User: The target is the bacterial endoribonuclease YbeY: MIINVIKFEINQSALSSGQKISDLLAKKIATVISRKFNLKRTVRISVGFVRPAQMRELNKKYRRKNKPTDVLSFCLEEDDLLGEIVLCYSEIKQRTPSSSTVKNEVIKALVHGALHLFGFDHEKPRDAKIMLPLQEIIIKNL

The starting minibinder is: MDDRDHVVRISEEVAREAREGGRLFLENGTLSWVTAIDLDGREREVPPFLIYARRDLRREPGDPDPWLRFRVSP

The two are predicted to dock like this:
């Protein structure tokens, strides 16, 4: 039986083995999000980890902010490639509160980026009141 | 169009080379830049995954390069 699903294509070669998202966890994240959205077709999402200098360059070019950030999503309007999520492990680590783990915050950033590719936003408070609780529901079911 | 929306065009030759060279973000995790032209005619560098998304082109030799649209969200 084939279900419409998200296919994450993750490149983690920049991370050490202890830092990586396991294949099982990536598949679980894809399954939970796919079920939540009742997808009508299978889509691909590219995910990559970059260093702070590379993230700074992207953030400067596309958001005019000359500093790194933890996640950027490049939302496309083409075919079965929904877009790309670019993550910066060291920025996520730096921003991890004492009440959490770096691994959990990486998962949250990935889910956060995926929600942007599905058209959610958090810039306006009204939009954030929809996106952020949805993000938490997805994370809770992992 | 707000600051997060981008529209560019990339020649098919550049797109083909990026796909064939394996420099797309999907295949090796290396962030590579390709030259694109924006609506004002200015050159810009964009990540090559945008080129990869252009799989279904109905193009003949001499056809103008199609416009690509994407949005960047933090």
């Amino acid at each position: 039986m084939i279900i419409n699903v998200i296919k994450f294509e993750i490149n983690q070669s920049a991370l050490s083995s202890g830092q990586k998202i396991s294949d099982l966890l990536a598949k679980k994240i894809a399954t939970v999000i796919s079920r939540k959205f009742n997808l009508k077709r299978t889509v691909r999402i590219s995910v990559g980890f970059v260093r702070p200098a590379q993230m700074r360059e992207l953030n400067k070019k596309y958001r005019r902010k000359n500093k790194p950030t933890d996640v950027l999503s490049f939302c496309l309007e083409e075919d079965d490639l929904l877009g790309e999520i670019v993550l910066c492990y060291s920025e996520i680590k730096q921003r991890t509160p004492s009440s959490s783990t770096v691994k959990n915050e990486v998962i949250k950033a990935l889910v956060h980026g995926a929600l942007h590719l599905f058209g959610f936003d958090h810039e306006k408070p009204r939009d954030a009141k929809i996106m952020l609780p949805l993000q938490e529901i997805i994370i809770k079911n992992l | 169009m707000d600051d997060r929306d981008h529209v560019v065009r990339i020649s098919e030759e550049v797109a083909r080379e990026a796909r064939e060279g394996g420099r797309l973000f999907l295949e090796n995790g290396t962030l590579s830049w390709v030259t694109a032209i924006d609506l004002d005619g200015r050159e810009r560098e964009v990540p090559p995954f945008l080129i990869y998304a252009r799989r279904d082109l109905r193009r003949e030799p001499g056809d103008p390069d199609p416009w690509l649209r994407f949005r960047v969200s933090p």

How does it sit?

Expert: The binder's last strand pairs with YbeY's strand at Ser73 and Cys75. Binder residues Trp33, Pro47, Phe49, Phe70 and Val72 cover a largely hydrophobic surface around the target's Leu58, Tyr62 and Phe74. All structures and binding effects here come from computer prediction, not laboratory measurement.

User: What does R71F do? Binder Arg71 forms a backbone hydrogen bond with YbeY's Cys75.

Expert: The modelled interaction gets weaker, and no reliable binding pose emerges. Phenylalanine could make the same backbone bond, so the arginine side chain may matter too. Arg71 stays.

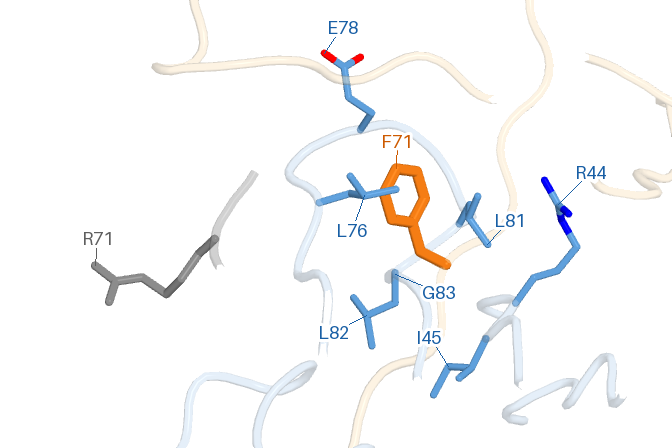
R71F overlaid on the earlier pose, with the old side chain gray, the new one orange, and target residues including Arg44, Leu76 and Glu78 blue. These views use one predicted model apiece and draw its polar contacts as dashes; the text goes by what most predictions agree on, which may be fewer bonds.

User: And P74Q? The binder's terminal proline rests against target Arg63, and its backbone hydrogen-bonds to His112, His116 and His122.

Expert: This gives a stronger modelled interaction and becomes the baseline. Gln74 keeps those contacts and adds hydrogen bonds to YbeY's Arg63 and Thr69. Its amide probably suits this polar site better than proline's hydrocarbon ring.

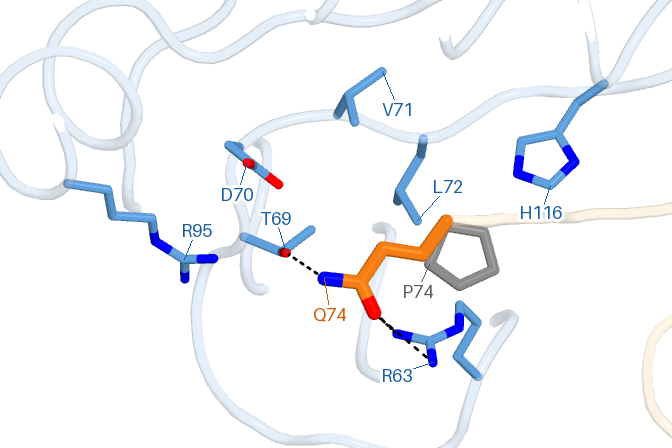
P74Q among target residues including Arg63, Thr69 and His116.

User: What about F25L, E27K and L31K together? Phe25 grazes YbeY's Asn11, Glu27 grazes Asn11 and Ser13, and Leu31 lies against Gln54 and Leu58.

Expert: The modelled interaction weakens, so all three are dropped. Leu25 and Lys27 find no lasting partners, while Lys31 bonds to target Ser46 and Glu84. Those polar links may not repay the lost packing, but no single change can be blamed.

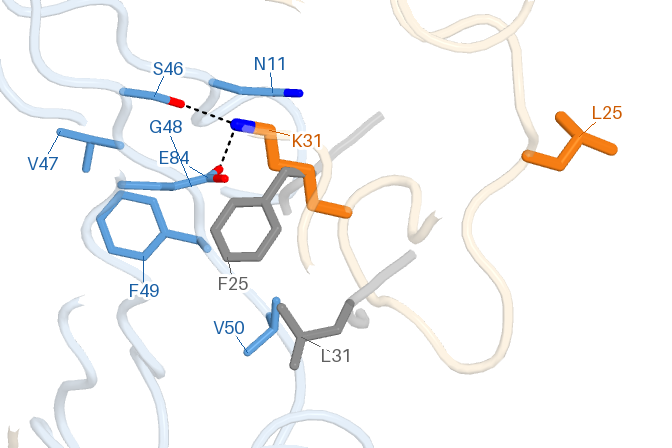
L31K and F25L near target Asn11, Ser46 and Glu84, with the old binder overlaid on the new pose.

User: How does R69L fare? Arg69 leans on target Glu77 and shares a backbone hydrogen bond with it.

Expert: It leaves the modelled interaction weaker and is discarded. Leu69 loses both contacts and only brushes YbeY's Cys75 and Leu76. Arginine's positive charge may suit the acidic loop around Glu77.

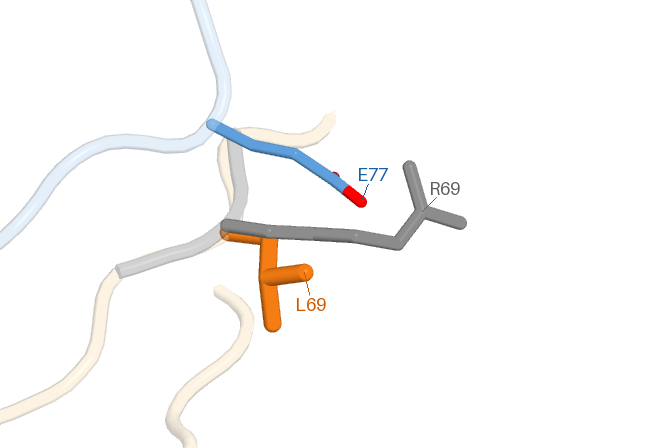
R69L beside target Glu77.

User: And R69E, replacing that same partner of Glu77?

Expert: The modelled interaction becomes much weaker, with no dependable pose. Repulsion from the target's Glu77 and Glu78 is a plausible cause. The baseline keeps Arg69.

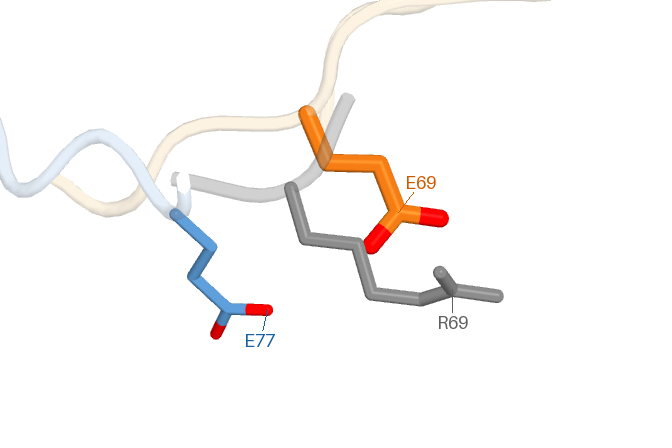
R69E next to target Glu77.

User: What if N28T, A53L and S73N come together? Asn28 has no regular partner, Ala53 skims target Leu81, and binder Ser73 pairs with YbeY's Ser73 backbone while touching His116.

Expert: Together they strengthen the modelled interaction, making a new baseline. Asn73 preserves the serine's contacts, Thr28 grazes target Arg51, and Leu53 lightly reaches Arg44, Ser46, Leu81 and Glu84. Binder Arg55 also gains a salt bridge to target Asp80. The fit may be closer overall, though the credit cannot be divided.

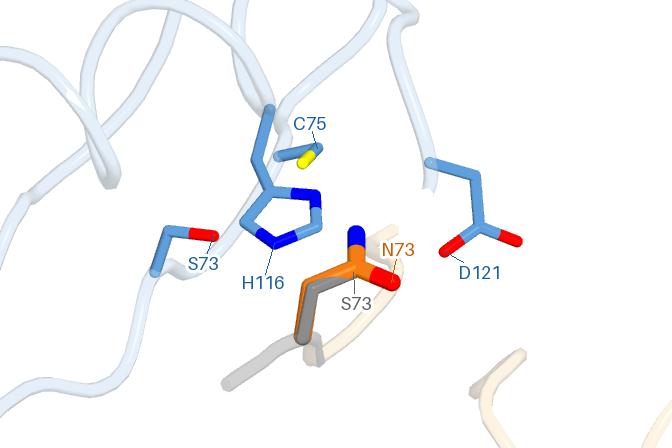
S73N with target Ser73, Cys75, His116 and Asp121.

User: How about R54H with R69M? Binder Arg54 forms a salt bridge with YbeY's Glu78, and Arg69 now just brushes Cys75, Leu76 and Glu77.

Expert: The pair weakens the modelled interaction and is not kept. His54 trades the salt bridge for packing on target Leu76, Met69 retains the light contacts, and binder Gln74 loses its hydrogen bond to Arg63. Removing positive charge beside the acidic loop may be the cost, but either change could be responsible.

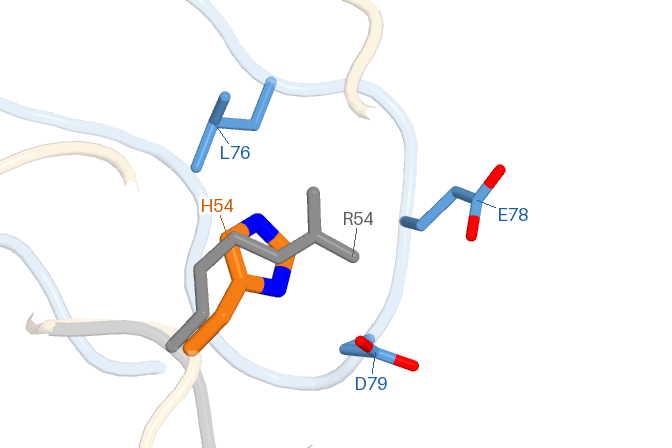
R54H near target Leu76, Glu78 and Asp79.

User: What happens with E27Y? Glu27 has no persistent target contact in this baseline.

Expert: A much weaker modelled interaction results, without a trustworthy pose. The contacts offer no explanation, and Glu27 remains.

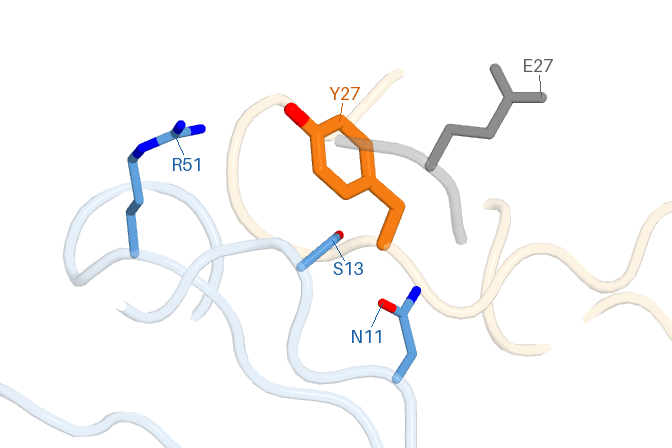
E27Y overlaid on the earlier pose, near target Asn11, Ser13 and Arg51.

User: And R69L on this baseline, where Arg69 only skims YbeY's Cys75, Leu76 and Glu77?

Expert: This time the modelled interaction gets far weaker, so arginine stays. Leu69 does rest against Glu77, which suggests that packing there cannot stand in for the positive side chain.

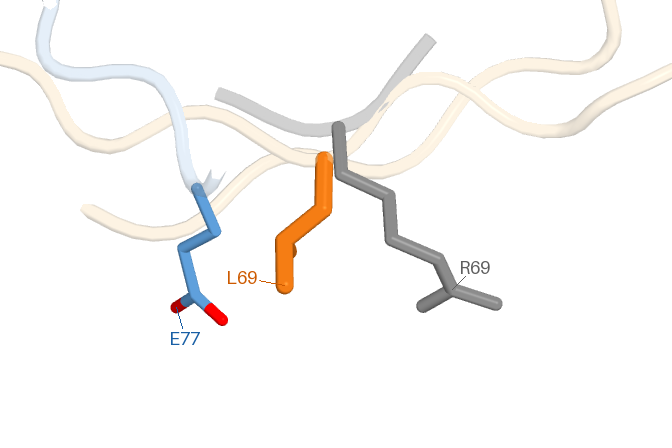
R69L alongside target Glu77.

User: What does T30E do? Thr30, in a binder loop, lightly touches target Gln54.

Expert: The modelled interaction comes out weaker, and the candidate is set aside. Glu30 makes the same faint contact, leaving the cause unclear.

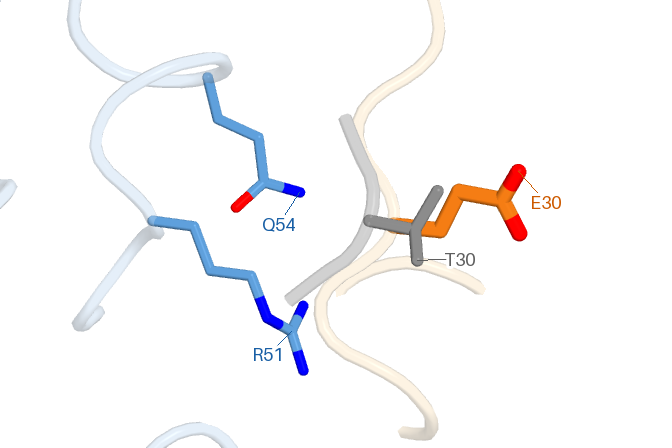
T30E near target Arg51 and Gln54.

User: And L26K together with T30E? Leu26 sits against YbeY's Asn11, while Thr30 still grazes Gln54.

Expert: Here the modelled interaction grows stronger, and both changes enter the baseline. Lys26 hydrogen-bonds to Asn11 through its backbone, and Glu30 brushes target Arg51 and Gln54. Since T30E alone weakens the prediction, Lys26 appears to make the difference, by itself or in concert with Glu30. A polar side chain may suit this edge better than leucine.

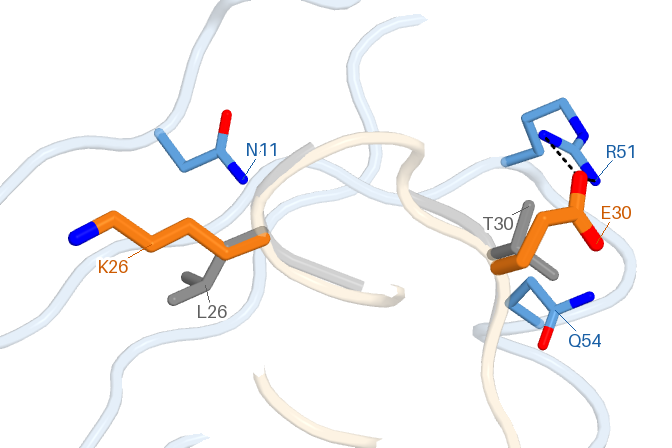
L26K and T30E with target Asn11, Arg51 and Gln54.

User: What about R69P? Arg69 currently lies against target Glu77.

Expert: The modelled interaction weakens sharply, and no convincing pose remains. Proline removes the charge, as every replacement tried here does, and its ring may also distort the strand. Arg69 is retained.

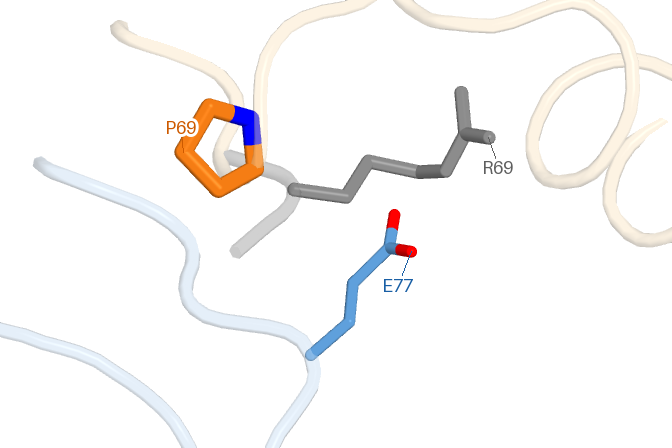
R69P by target Glu77.

User: How does P48A fare? Pro48, in the binder's second helix, makes no sustained contact with YbeY.

Expert: The modelled interaction gets stronger, and this candidate becomes the baseline. Ala48 has no steady partner either, but the binder's Lys26 gains a hydrogen bond to Ser46, its Glu27 backbone bonds to Ser13, and its Leu31 meets Glu57. Meanwhile, binder Glu45 loses bonds to Lys61 and Tyr62, and Leu53 loses one to Arg44. Removing a rigid proline perhaps lets the binder settle differently.

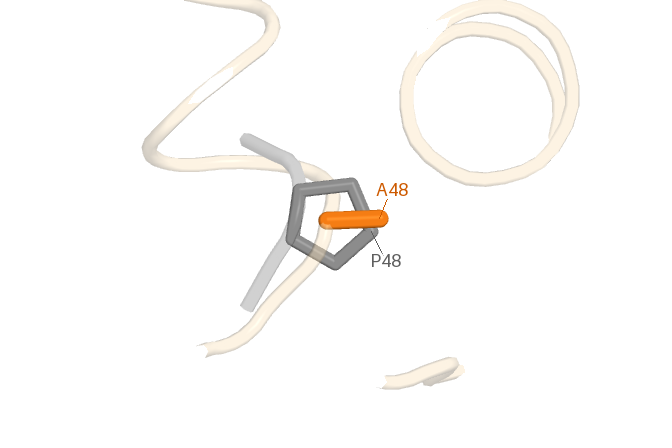
P48A, with no target residue near enough to draw.

User: And E27R, now that Glu27 bonds through its backbone to target Ser13?

Expert: That makes the modelled interaction weaker, so glutamate stays. Arg27 keeps the bond and binder Leu53 gains contact with Gly83, but Leu31 leaves target Glu57, Trp33 leaves Tyr62, and Gln74 loses a hydrogen bond to Asp70. The effect seems indirect.

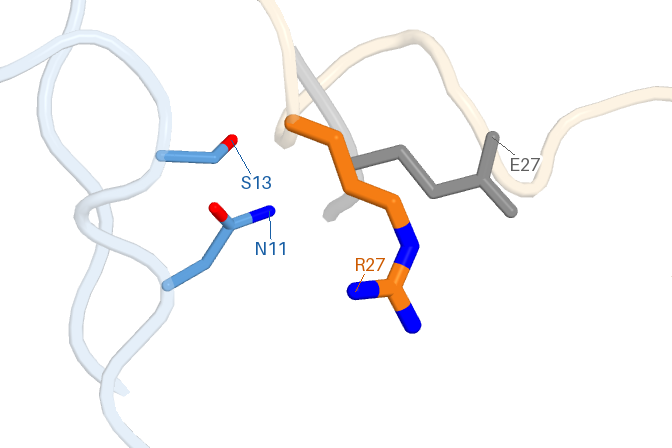
E27R near target Asn11 and Ser13.

User: What does F49G do? Binder Phe49 nestles against YbeY's Leu58, Phe74, Glu84 and Val86.

Expert: It greatly weakens the modelled interaction and is rejected. Gly49 merely skims target Ser46 and Glu84, and neighbouring contacts rearrange. Losing the ring probably leaves a hydrophobic hollow unfilled, and glycine may loosen the helix.

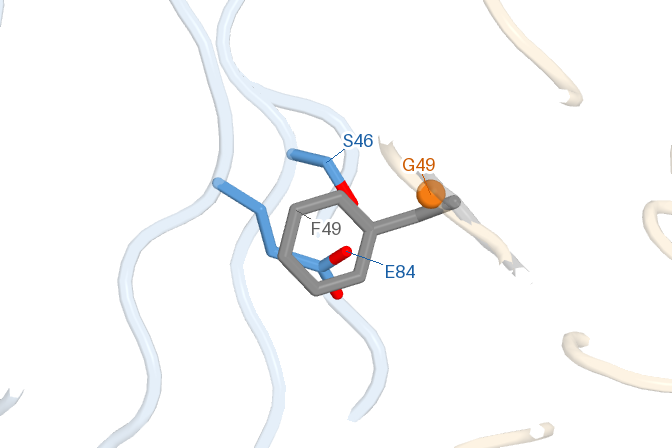
F49G near target Ser46 and Glu84, with the old binder overlaid on the new pose.

User: What about W33E, L53H and F70V together? Trp33 hydrogen-bonds to YbeY's Glu57 and covers Leu58, Lys61 and Tyr62. Leu53 touches Leu76 and Leu81, and Phe70 lies on Tyr62 and Phe74.

Expert: The modelled interaction ends up far weaker, and the baseline stands. Glu33 has only a salt bridge to target Lys61, His53 grazes Asp79, and Val70 touches Phe74 and Leu76 but misses Tyr62. Reduced hydrophobic coverage is the likely reason, though each change's share is unknown.

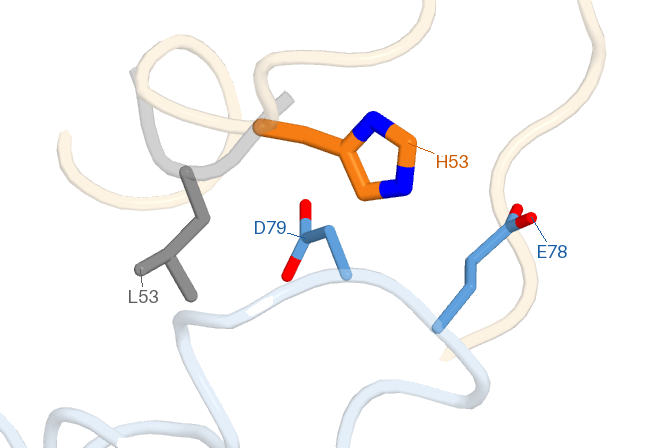
L53H near target Glu78 and Asp79, with the old binder overlaid on the new pose.

User: Which design comes out best?

Expert: The one carrying L26K, N28T, T30E, P48A, A53L, S73N and P74Q: MDDRDHVVRISEEVAREAREGGRLFKETGELSWVTAIDLDGREREVPAFLIYLRRDLRREPGDPDPWLRFRVNQ

Its modelled interaction is far stronger than the starting design's, and its interface is confidently predicted.

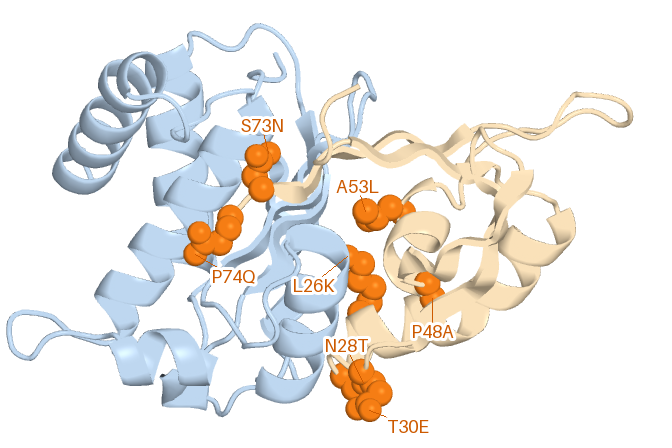
The final complex, with the target pale blue, the binder pale orange and the changed side chains as orange spheres.

User: So what does YbeY want from a binder?

Expert: The predictions favor large hydrophobic side chains over YbeY's Leu58, Tyr62 and Phe74, most clearly the binder's Phe49. Leu31, Trp33 and Phe70 join it, with Leu53 covering target Leu76 and Leu81, although these were changed only in groups.

They also favor a strand pairing with target Ser73 and Cys75, ending in a polar Gln74 that hydrogen-bonds to Thr69 and Asp70 while its backbone meets the histidines. Near the acidic loop, the preference is for arginine at binder positions 69 and 71, and possibly 54. At the edge, binder Lys26 and Glu30 are favored together, ultimately forming salt bridges with target Glu84 and Arg51, and alanine is preferred to proline at binder position 48.

The predictions argue against stripping hydrophobic bulk from the center, replacing Arg69 with neutral or acidic residues, or swapping Glu27 for tyrosine or arginine, however modest its contacts look.